The starting design was a 74-residue helical minibinder set against bacterial NADH dehydrogenase subunit E. All structures and binding outcomes described here were computed, not measured.

Target: MSDIKLACDVAEQIKTICDKHGNNPGELINILHEAQHLQGYLPEEIQRIIASKLGIPVSKVYGVVTFYTFFTMTPKGKHPISVCMGTACYVRGSEKLLEEFKRVLGIEVGETTPDGKFSLDCLRCVGACGLAPVVMIGEKVYGRLQPVDVKKIIEDLE

Starting binder: SPRVRRMVEEKLELMRDLMEMGVFKTEEEFERHYQMFAENMARRGESEEEREEMMRMFRENKERMRRYWRRLQQ

In silico complex, binder last:
Amino acid sequence: MSDIKLACDVAEQIKTICDKHGNNPGELINILHEAQHLQGYLPEEIQRIIASKLGIPVSKVYGVVTFYTFFTMTPKGKHPISVCMGTACYVRGSEKLLEEFKRVLGIEVGETTPDGKFSLDCLRCVGACGLAPVVMIGEKVYGRLQPVDVKKIIEDLE
Amino acid sequence: SPRVRRMVEEKLELMRDLMEMGVFKTEEEFERHYQMFAENMARRGESEEEREEMMRMFRENKERMRRYWRRLQQ
Repeated sequence: MSDIKLACDVAEQIKTICDKHGNNPGELINILHEAQHLQGYLPEEIQRIIASKLGIPVSKVYGVVTFYTFFTMTPKGKHPISVCMGTACYVRGSEKLLEEFKRVLGIEVGETTPDGKFSLDCLRCVGACGLAPVVMIGEKVYGRLQPVDVKKIIEDLE
Repeated sequence: SPRVRRMVEEKLELMRDLMEMGVFKTEEEFERHYQMFAENMARRGESEEEREEMMRMFRENKERMRRYWRRLQQ
């Protein structure tokens, strides 16, 4: 058992996601996306449920979860940071902005700081081109950020 | 290098597993995910030389992997 217990209804919702996809191993990546959307991350317990429903070894599920950068096994932080990596944001420097968040927080994409305060993620932005580059932290949207702004934002949320 | 070779081979094996499970349903999906594997693996290189070697190995193996994927589609 992992250190994190799933609520009973979460486990049933994961099984329902698998059933919706016909418990088909070919839907593994789609199932993982939906499961992560529901729970926020993919702990080993969820991976075991998916592996069981699809009839595949959990090691194959684990290999996918740990390889694709858009999946994470760690819970979201108190202040979840999502850096838009959509085309408009990328052209306007979201990559440098993301690297500064990594440097200031000391974590990689998909990770949460050891104190649990911040987590770092990427998203595909749709329709916010006038604000690029866009970062979401919790419910707040930050537009036109530059790397020099990152340290101040983090300090204000400490 | 033996380290790079082993790392690339492990990810090609993961890619092969996904092909066998039917995860990639179209040639476009195969192409997109193969490129994603190459790029993600290359980012893990510790030097420019390692990253170039990783990319070269993915390029050299691509046709064999595509032929295998096509065989699985019948």

The binder's first two helices closed around the target's Phe67 and Tyr68. Binder Lys11, Leu14, Phe37, Asn40 and Arg44 surrounded the phenylalanine, while His33, Met36 and Phe37 met the tyrosine. Near the turn between these helices, binder Met21, Val23 and Lys25 held a second patch, the target stretch from Pro25 to Ile29.

## Variant 1: L18M+V23T+M36F+N40M

These changes spanned both patches. Binder Leu18 had rested on target Val64, Val23 on Gly26 and Ile29, Met36 on Tyr68 and Phe70, and Asn40 on Phe67. Predicted affinity was far lower than for the start, which remained the current lead. The model could not place the binder reliably. A hydroxyl beside target Ile29 or a rigid ring at binder position 36 may have fitted poorly.

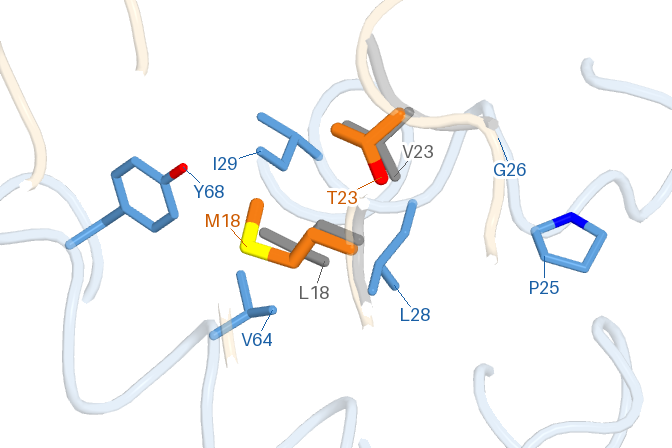
L18M and V23T overlaid on the starting pose, with old side chains gray, new ones orange, and target residues including Gly26, Ile29 and Val64 blue. These views use one predicted model apiece and draw its polar contacts as dashes; only those that persist from model to model count as bonds in the text.

## Variant 2: K11A+N40E+R44K

Binder Lys11, Asn40 and Arg44 all lay against target Phe67. Changing them together raised predicted affinity, and this variant became the current lead.

All three replacements kept contact with Phe67. Glu40 also reached target Tyr68 and hydrogen-bonded to the backbone and side chain of Thr69, while Lys44 bonded to the Phe67 backbone. Binder Leu14 took over from Leu18 against target Val64, and His33 lost its packing on Tyr68. The added polar anchoring plausibly helped, though no change was tested alone.

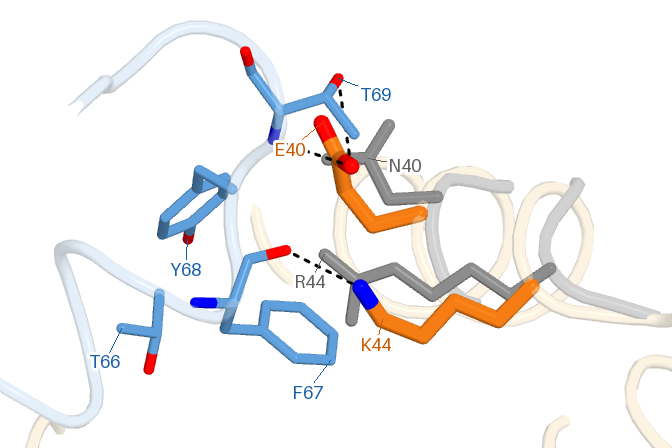
N40E and R44K beside target Thr66 to Thr69, with the old binder overlaid on the new pose.

## Variant 3: V23I+K25I+K44P

In the binder's loop, Val23 touched target Gly26 and Ile29, and Lys25 bonded to the Gly26 backbone and formed a salt bridge with Glu27. Binder Lys44 held target Phe67. Predicted affinity fell far below the current lead's, and no dependable binding mode emerged. Isoleucine cannot supply lysine's polar interactions, and proline probably disturbed the second helix.

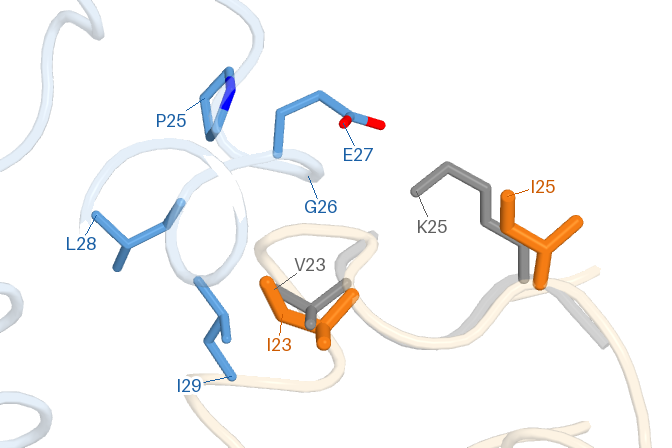
V23I and K25I superimposed on the earlier pose, near target Pro25 to Ile29.

## Variant 4: V23A+M36Q+F37Y+E40A

Binder Val23 sat on target Gly26 and Ile29, Met36 on Tyr68, and Phe37 and Glu40 on Phe67 and Tyr68, with Glu40 also bonding to Thr69. The result was a much lower predicted affinity and an uncertain placement. The alanines likely removed packing at both patches, while glutamine and tyrosine brought polar groups to an aromatic surface.

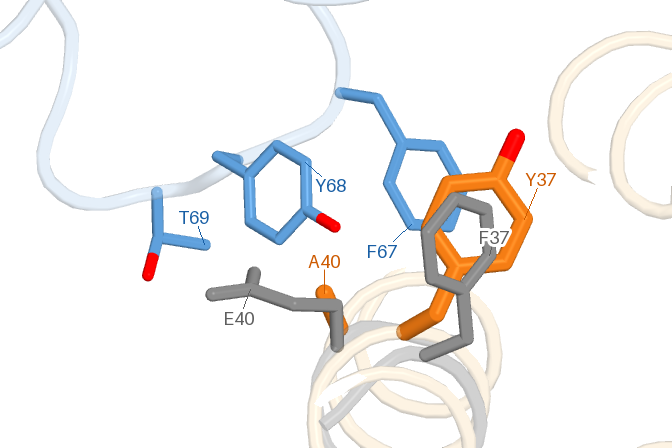
E40A and F37Y with target Phe67, Tyr68 and Thr69.

## Variant 5: L14R+K25N+R43D+K44Y

Binder Leu14 covered target Gly63, Val64 and Phe67, and Lys25 engaged Gly26 and Glu27. Binder Arg43 stood near the similarly charged target Arg124, and Lys44 held Phe67. Predicted affinity dropped sharply, with no convincing arrangement of the complex. Aspartate should have eased the charge repulsion, but any benefit may have been outweighed by putting arginine into leucine's nonpolar site and removing the lysines.

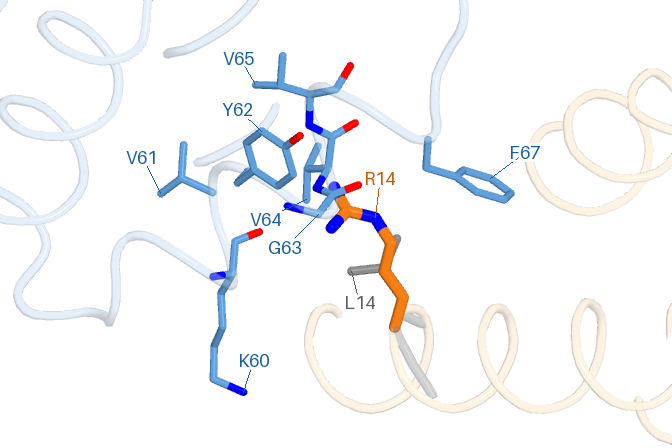
L14R overlaid on the earlier pose, facing target Gly63, Val64, Phe67 and their neighbors.

## Variant 6: R43K

Here only binder Arg43, the positive neighbor of target Arg124, was changed. Predicted affinity was higher, and Lys43 was carried into the current lead. It hydrogen-bonded to target Thr69, and across the interface binder Met21 gained contact with target Leu28. Since lysine is also positive, the benefit probably came from where its shorter side chain placed the charge.

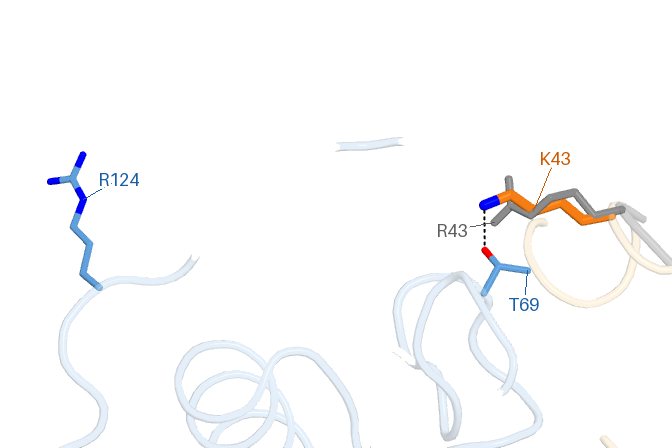
R43K with target Thr69 and Arg124.

## Variant 7: V23A+F37M+M41F+K44R

Binder Val23 touched target Gly26. Phe37, Met41 and Lys44 of the binder all met target Phe67, with Phe37 also reaching Tyr68. This combination had far lower predicted affinity, and its position on the target was unresolved. Moving an aromatic ring one helical turn, from 37 to 41, may have misshaped the pocket for Phe67, while alanine offered less surface in the loop.

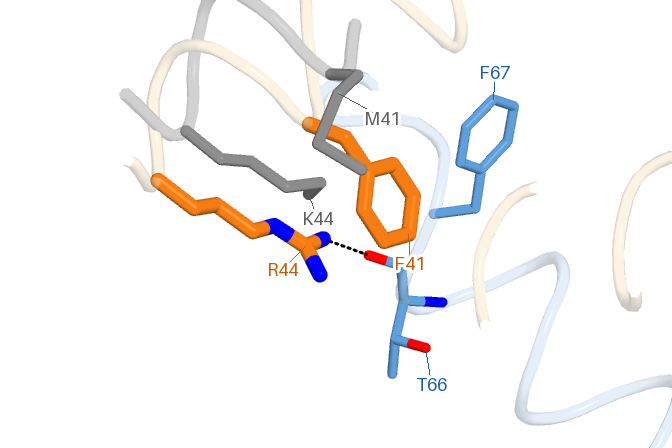
K44R and M41F beside target Thr66 and Phe67.

## Variant 8: K43H

Histidine replaced binder Lys43, which had hydrogen-bonded to target Thr69. Predicted affinity went down, so lysine stayed. His43 leaned against target Arg124 without making the Thr69 bond, and binder Met21 lost target Leu28. The shorter, stiffer side chain seemed less suited to this edge of the interface.

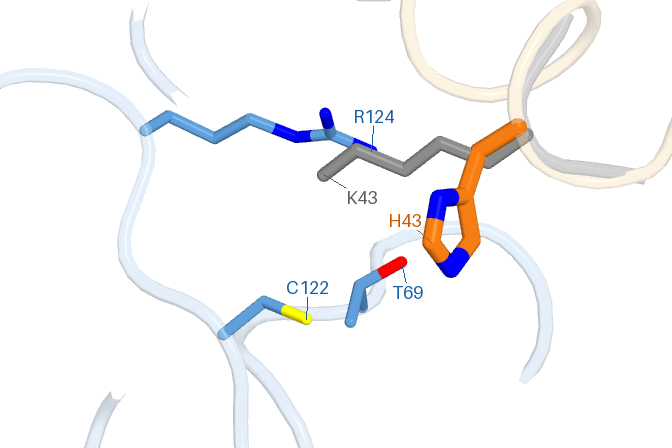
K43H near target Thr69, Cys122 and Arg124, with the old binder superimposed on the new pose.

## Variant 9: L18F+M21A+K25S+E40Q

Binder Leu18 only grazed target Ile29, Val64 and Tyr68, whereas Met21 nestled against Pro25, Leu28 and Ile56 and bonded backbone to backbone with Gly26. Binder Lys25 held target Gly26 and Glu27, and Glu40 spanned Phe67 to Thr69. Predicted affinity was much lower, and no trustworthy complex resulted. Shortening both Met21 and Lys25 probably removed much of the grip on the target loop.

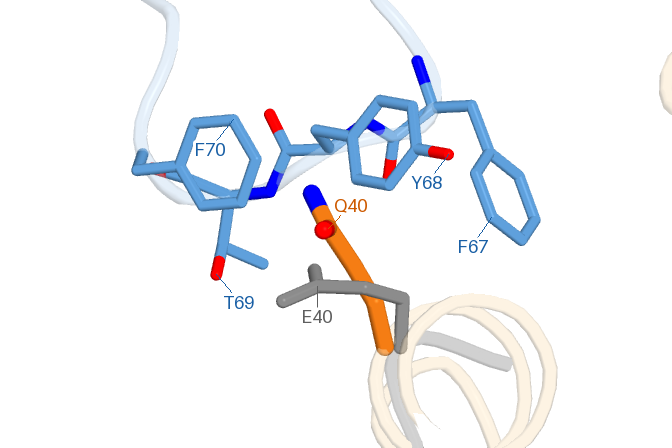
E40Q placed on the earlier pose, beside target Phe67 to Phe70.

## Variant 10: L14H+L18M+F37M+E40Y

On the binder's first helix, Leu14 covered target Gly63, Val64 and Phe67, and Leu18 brushed Ile29, Val64 and Tyr68. On its second, Phe37 and Glu40 met target Phe67 and Tyr68, with Glu40 bonded to Thr69. A steep fall in predicted affinity followed, leaving the binding mode undefined. Polar histidine and the redistributed aromatic bulk could each have spoiled the fit around Phe67.

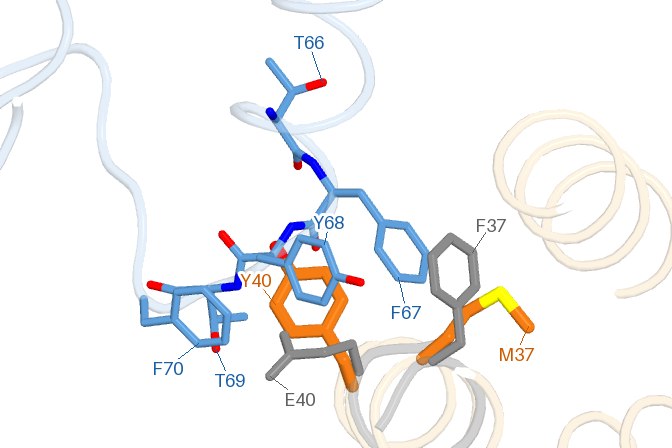
E40Y and F37M overlaid on the earlier pose, along target Thr66 to Phe70.

## Variant 11: M41R

Binder Met41 lay against the ring of target Phe67. With arginine there, predicted affinity was far lower. Arg41 still touched the ring, but binder Lys44 lost both its packing and its backbone bond to Phe67, and Met21 lost target Leu28. The new positive charge was probably costly in this nonpolar site and may have repelled Lys44, one helical turn away.

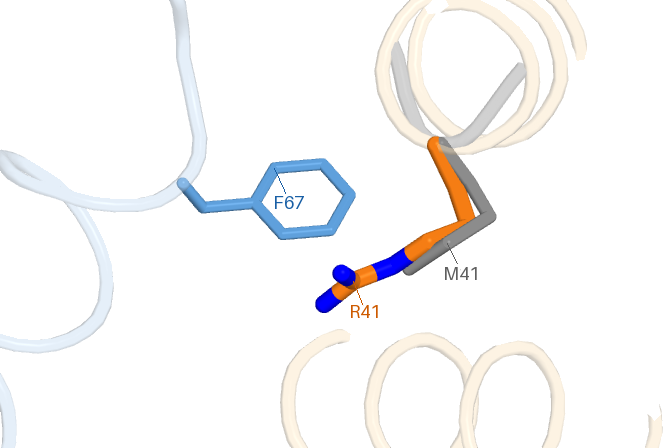
M41R next to target Phe67.

## Variant 12: G22Q+F37Y+E40K

Binder Gly22 made glancing contact with target Gly26, Phe37 rested on Phe67 and Tyr68, and Glu40 met the same rings while bonding to Thr69. Predicted affinity came out far below the current lead's, without a settled orientation. Possible causes included a loop less free to bend, an awkward hydroxyl at position 37, and lysine's inability to accept hydrogen bonds as glutamate does.

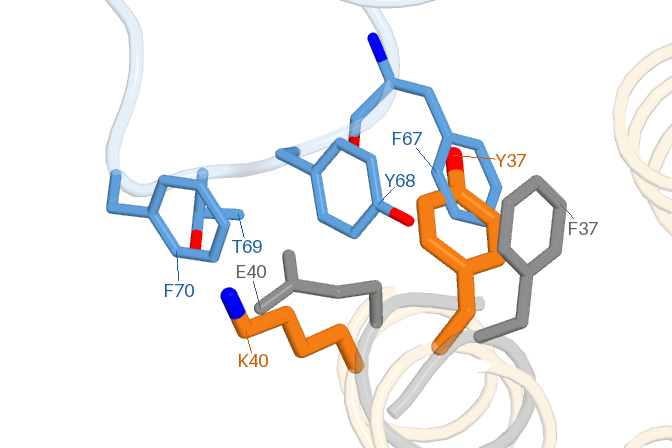
E40K and F37Y superimposed on the earlier pose, with target Phe67 to Phe70.

## Variant 13: E48A

Glu48, on the binder's third helix, had no consistent contact with the target. Predicted affinity was essentially unchanged, and the current lead kept glutamate. Alanine made no lasting contact either, as expected of a position outside the interface.

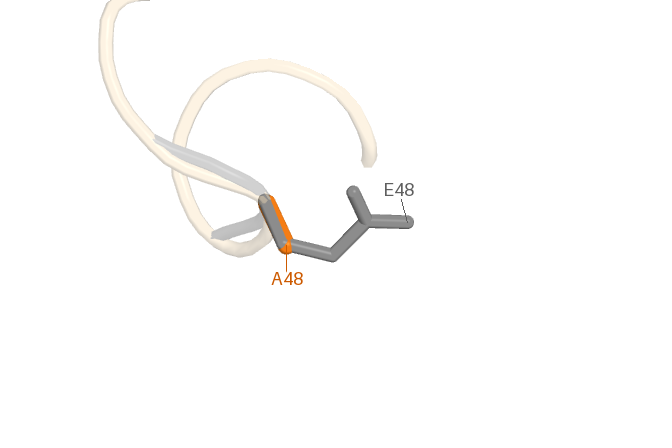
E48A with the old binder overlaid on the new pose and no target residue near enough to draw.

## Variant 14: L14Y+L18F+V23E+F37Y

Binder Leu14 sat over target Gly63, Val64 and Phe67, with Leu18 skimming Ile29, Val64 and Tyr68. Binder Val23 met target Gly26, and Phe37 met Phe67 and Tyr68. These changes greatly lowered predicted affinity, and the binder found no reliable seat. Three enlarged side chains may have crowded the target helix, and Glu23 could have been repelled by target Glu27.

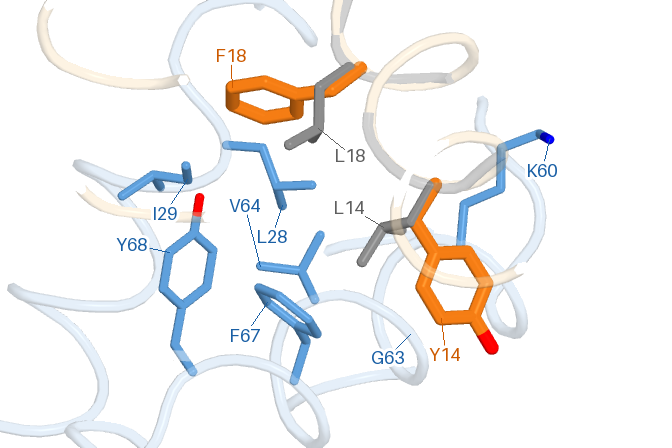
L14Y and L18F placed on the earlier pose, near target residues including Ile29, Val64, Phe67 and Tyr68.

## Variant 15: E40N+M41E+K43R

Binder Glu40 and Lys43 both bonded to target Thr69, while Glu40 also touched Phe67 and Tyr68, and Met41 touched Phe67. Predicted affinity was much lower.

Asn40 retained only Phe67, Glu41 scarcely reached it, and Arg43 had no stable partner. Binder Lys44 also let go of Phe67, and new contacts from Leu18 and His33 to target Tyr68 did not compensate. As with M41R, a charge at position 41 seemed to unsettle this region, although the other changes may have contributed.

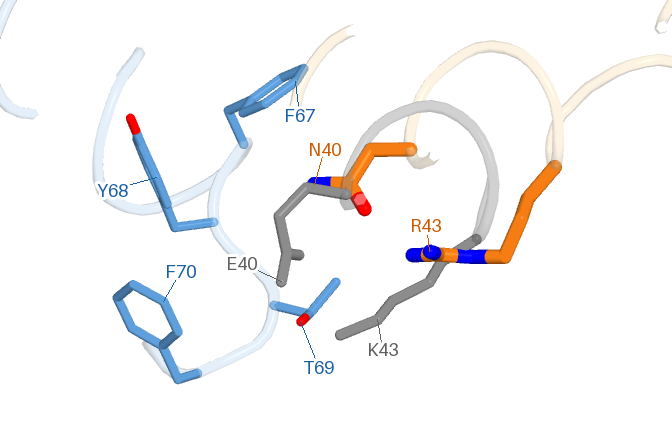
E40N and K43R with target Phe67 to Phe70.

## Variant 16: M15F+L18M+E40L+K44R

Binder Met15 had no regular target contact, and Leu18 only brushed target Ile29, Val64 and Tyr68. Binder Glu40 lay on target Phe67 and Tyr68 and bonded to Thr69, while Lys44 held the ring and backbone of Phe67. Predicted affinity rose, making this the current lead.

Met18 now packed against the residues leucine had brushed. Leu40 covered target Phe67, Tyr68 and Thr69, Arg44 kept lysine's interactions, and binder His33 gained packing and a hydrogen bond with Tyr68. The bonds from binder positions 40 and 43 to Thr69 disappeared, so fuller nonpolar packing apparently made up for them. Phe15 stayed off the target, and the contacts do not explain any part it played. L18M and K44R had also appeared in variants with far lower predicted affinity, showing how little a combined result says about each change.

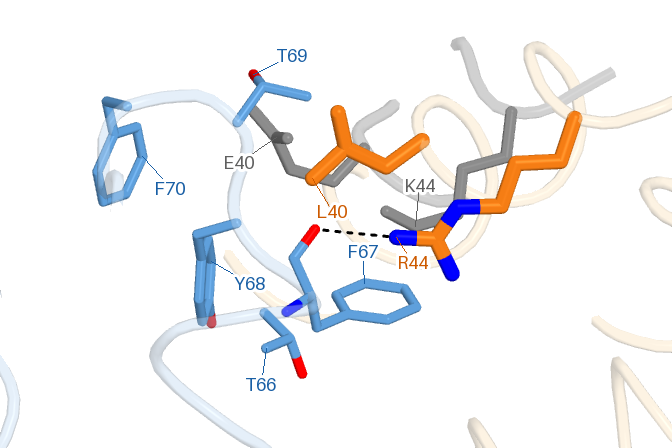
E40L and K44R alongside target Thr66 to Phe70.

## The resulting design

Variant 16 was the best overall, with a confidently modelled interface and far higher predicted affinity than the start. Its net changes were K11A+M15F+L18M+N40L+R43K, position 44 having returned to arginine.

Final binder: SPRVRRMVEEALELFRDMMEMGVFKTEEEFERHYQMFAELMAKRGESEEEREEMMRMFRENKERMRRYWRRLQQ

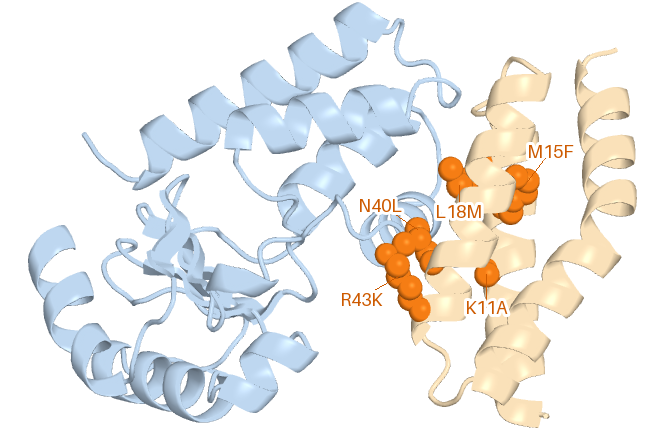
The whole final complex, with the target pale blue, the binder pale orange, and side chains that differ from the start as orange spheres.

## What this target wants

The predictions favored a largely nonpolar cradle for target Val64, Phe67 and Tyr68, built from binder Leu14, Met18, Met36, Phe37, Leu40 and Met41. Position 40 could contribute through glutamate's hydrogen bonds or leucine's packing, with leucine present in the best combination. At the rim, the favored designs had binder His33 bonding to target Tyr68, and lysine or arginine at 44 bonding to the Phe67 backbone. Lysine was preferred over arginine or histidine at 43, at least alongside Glu40, and alanine sufficed at 11.

At the second patch, the predictions favored keeping binder Met21 against target Pro25, Leu28 and Ile56, Val23 against Gly26, and a positive Lys25 opposite Glu27.

The clearest thing to avoid was a charge at binder position 41. Every variant that replaced binder Leu14, Met21, Val23, Lys25 or Phe37 also had far lower predicted affinity. Those residues were only ever changed together with others, so the predictions support keeping them without showing that each is essential.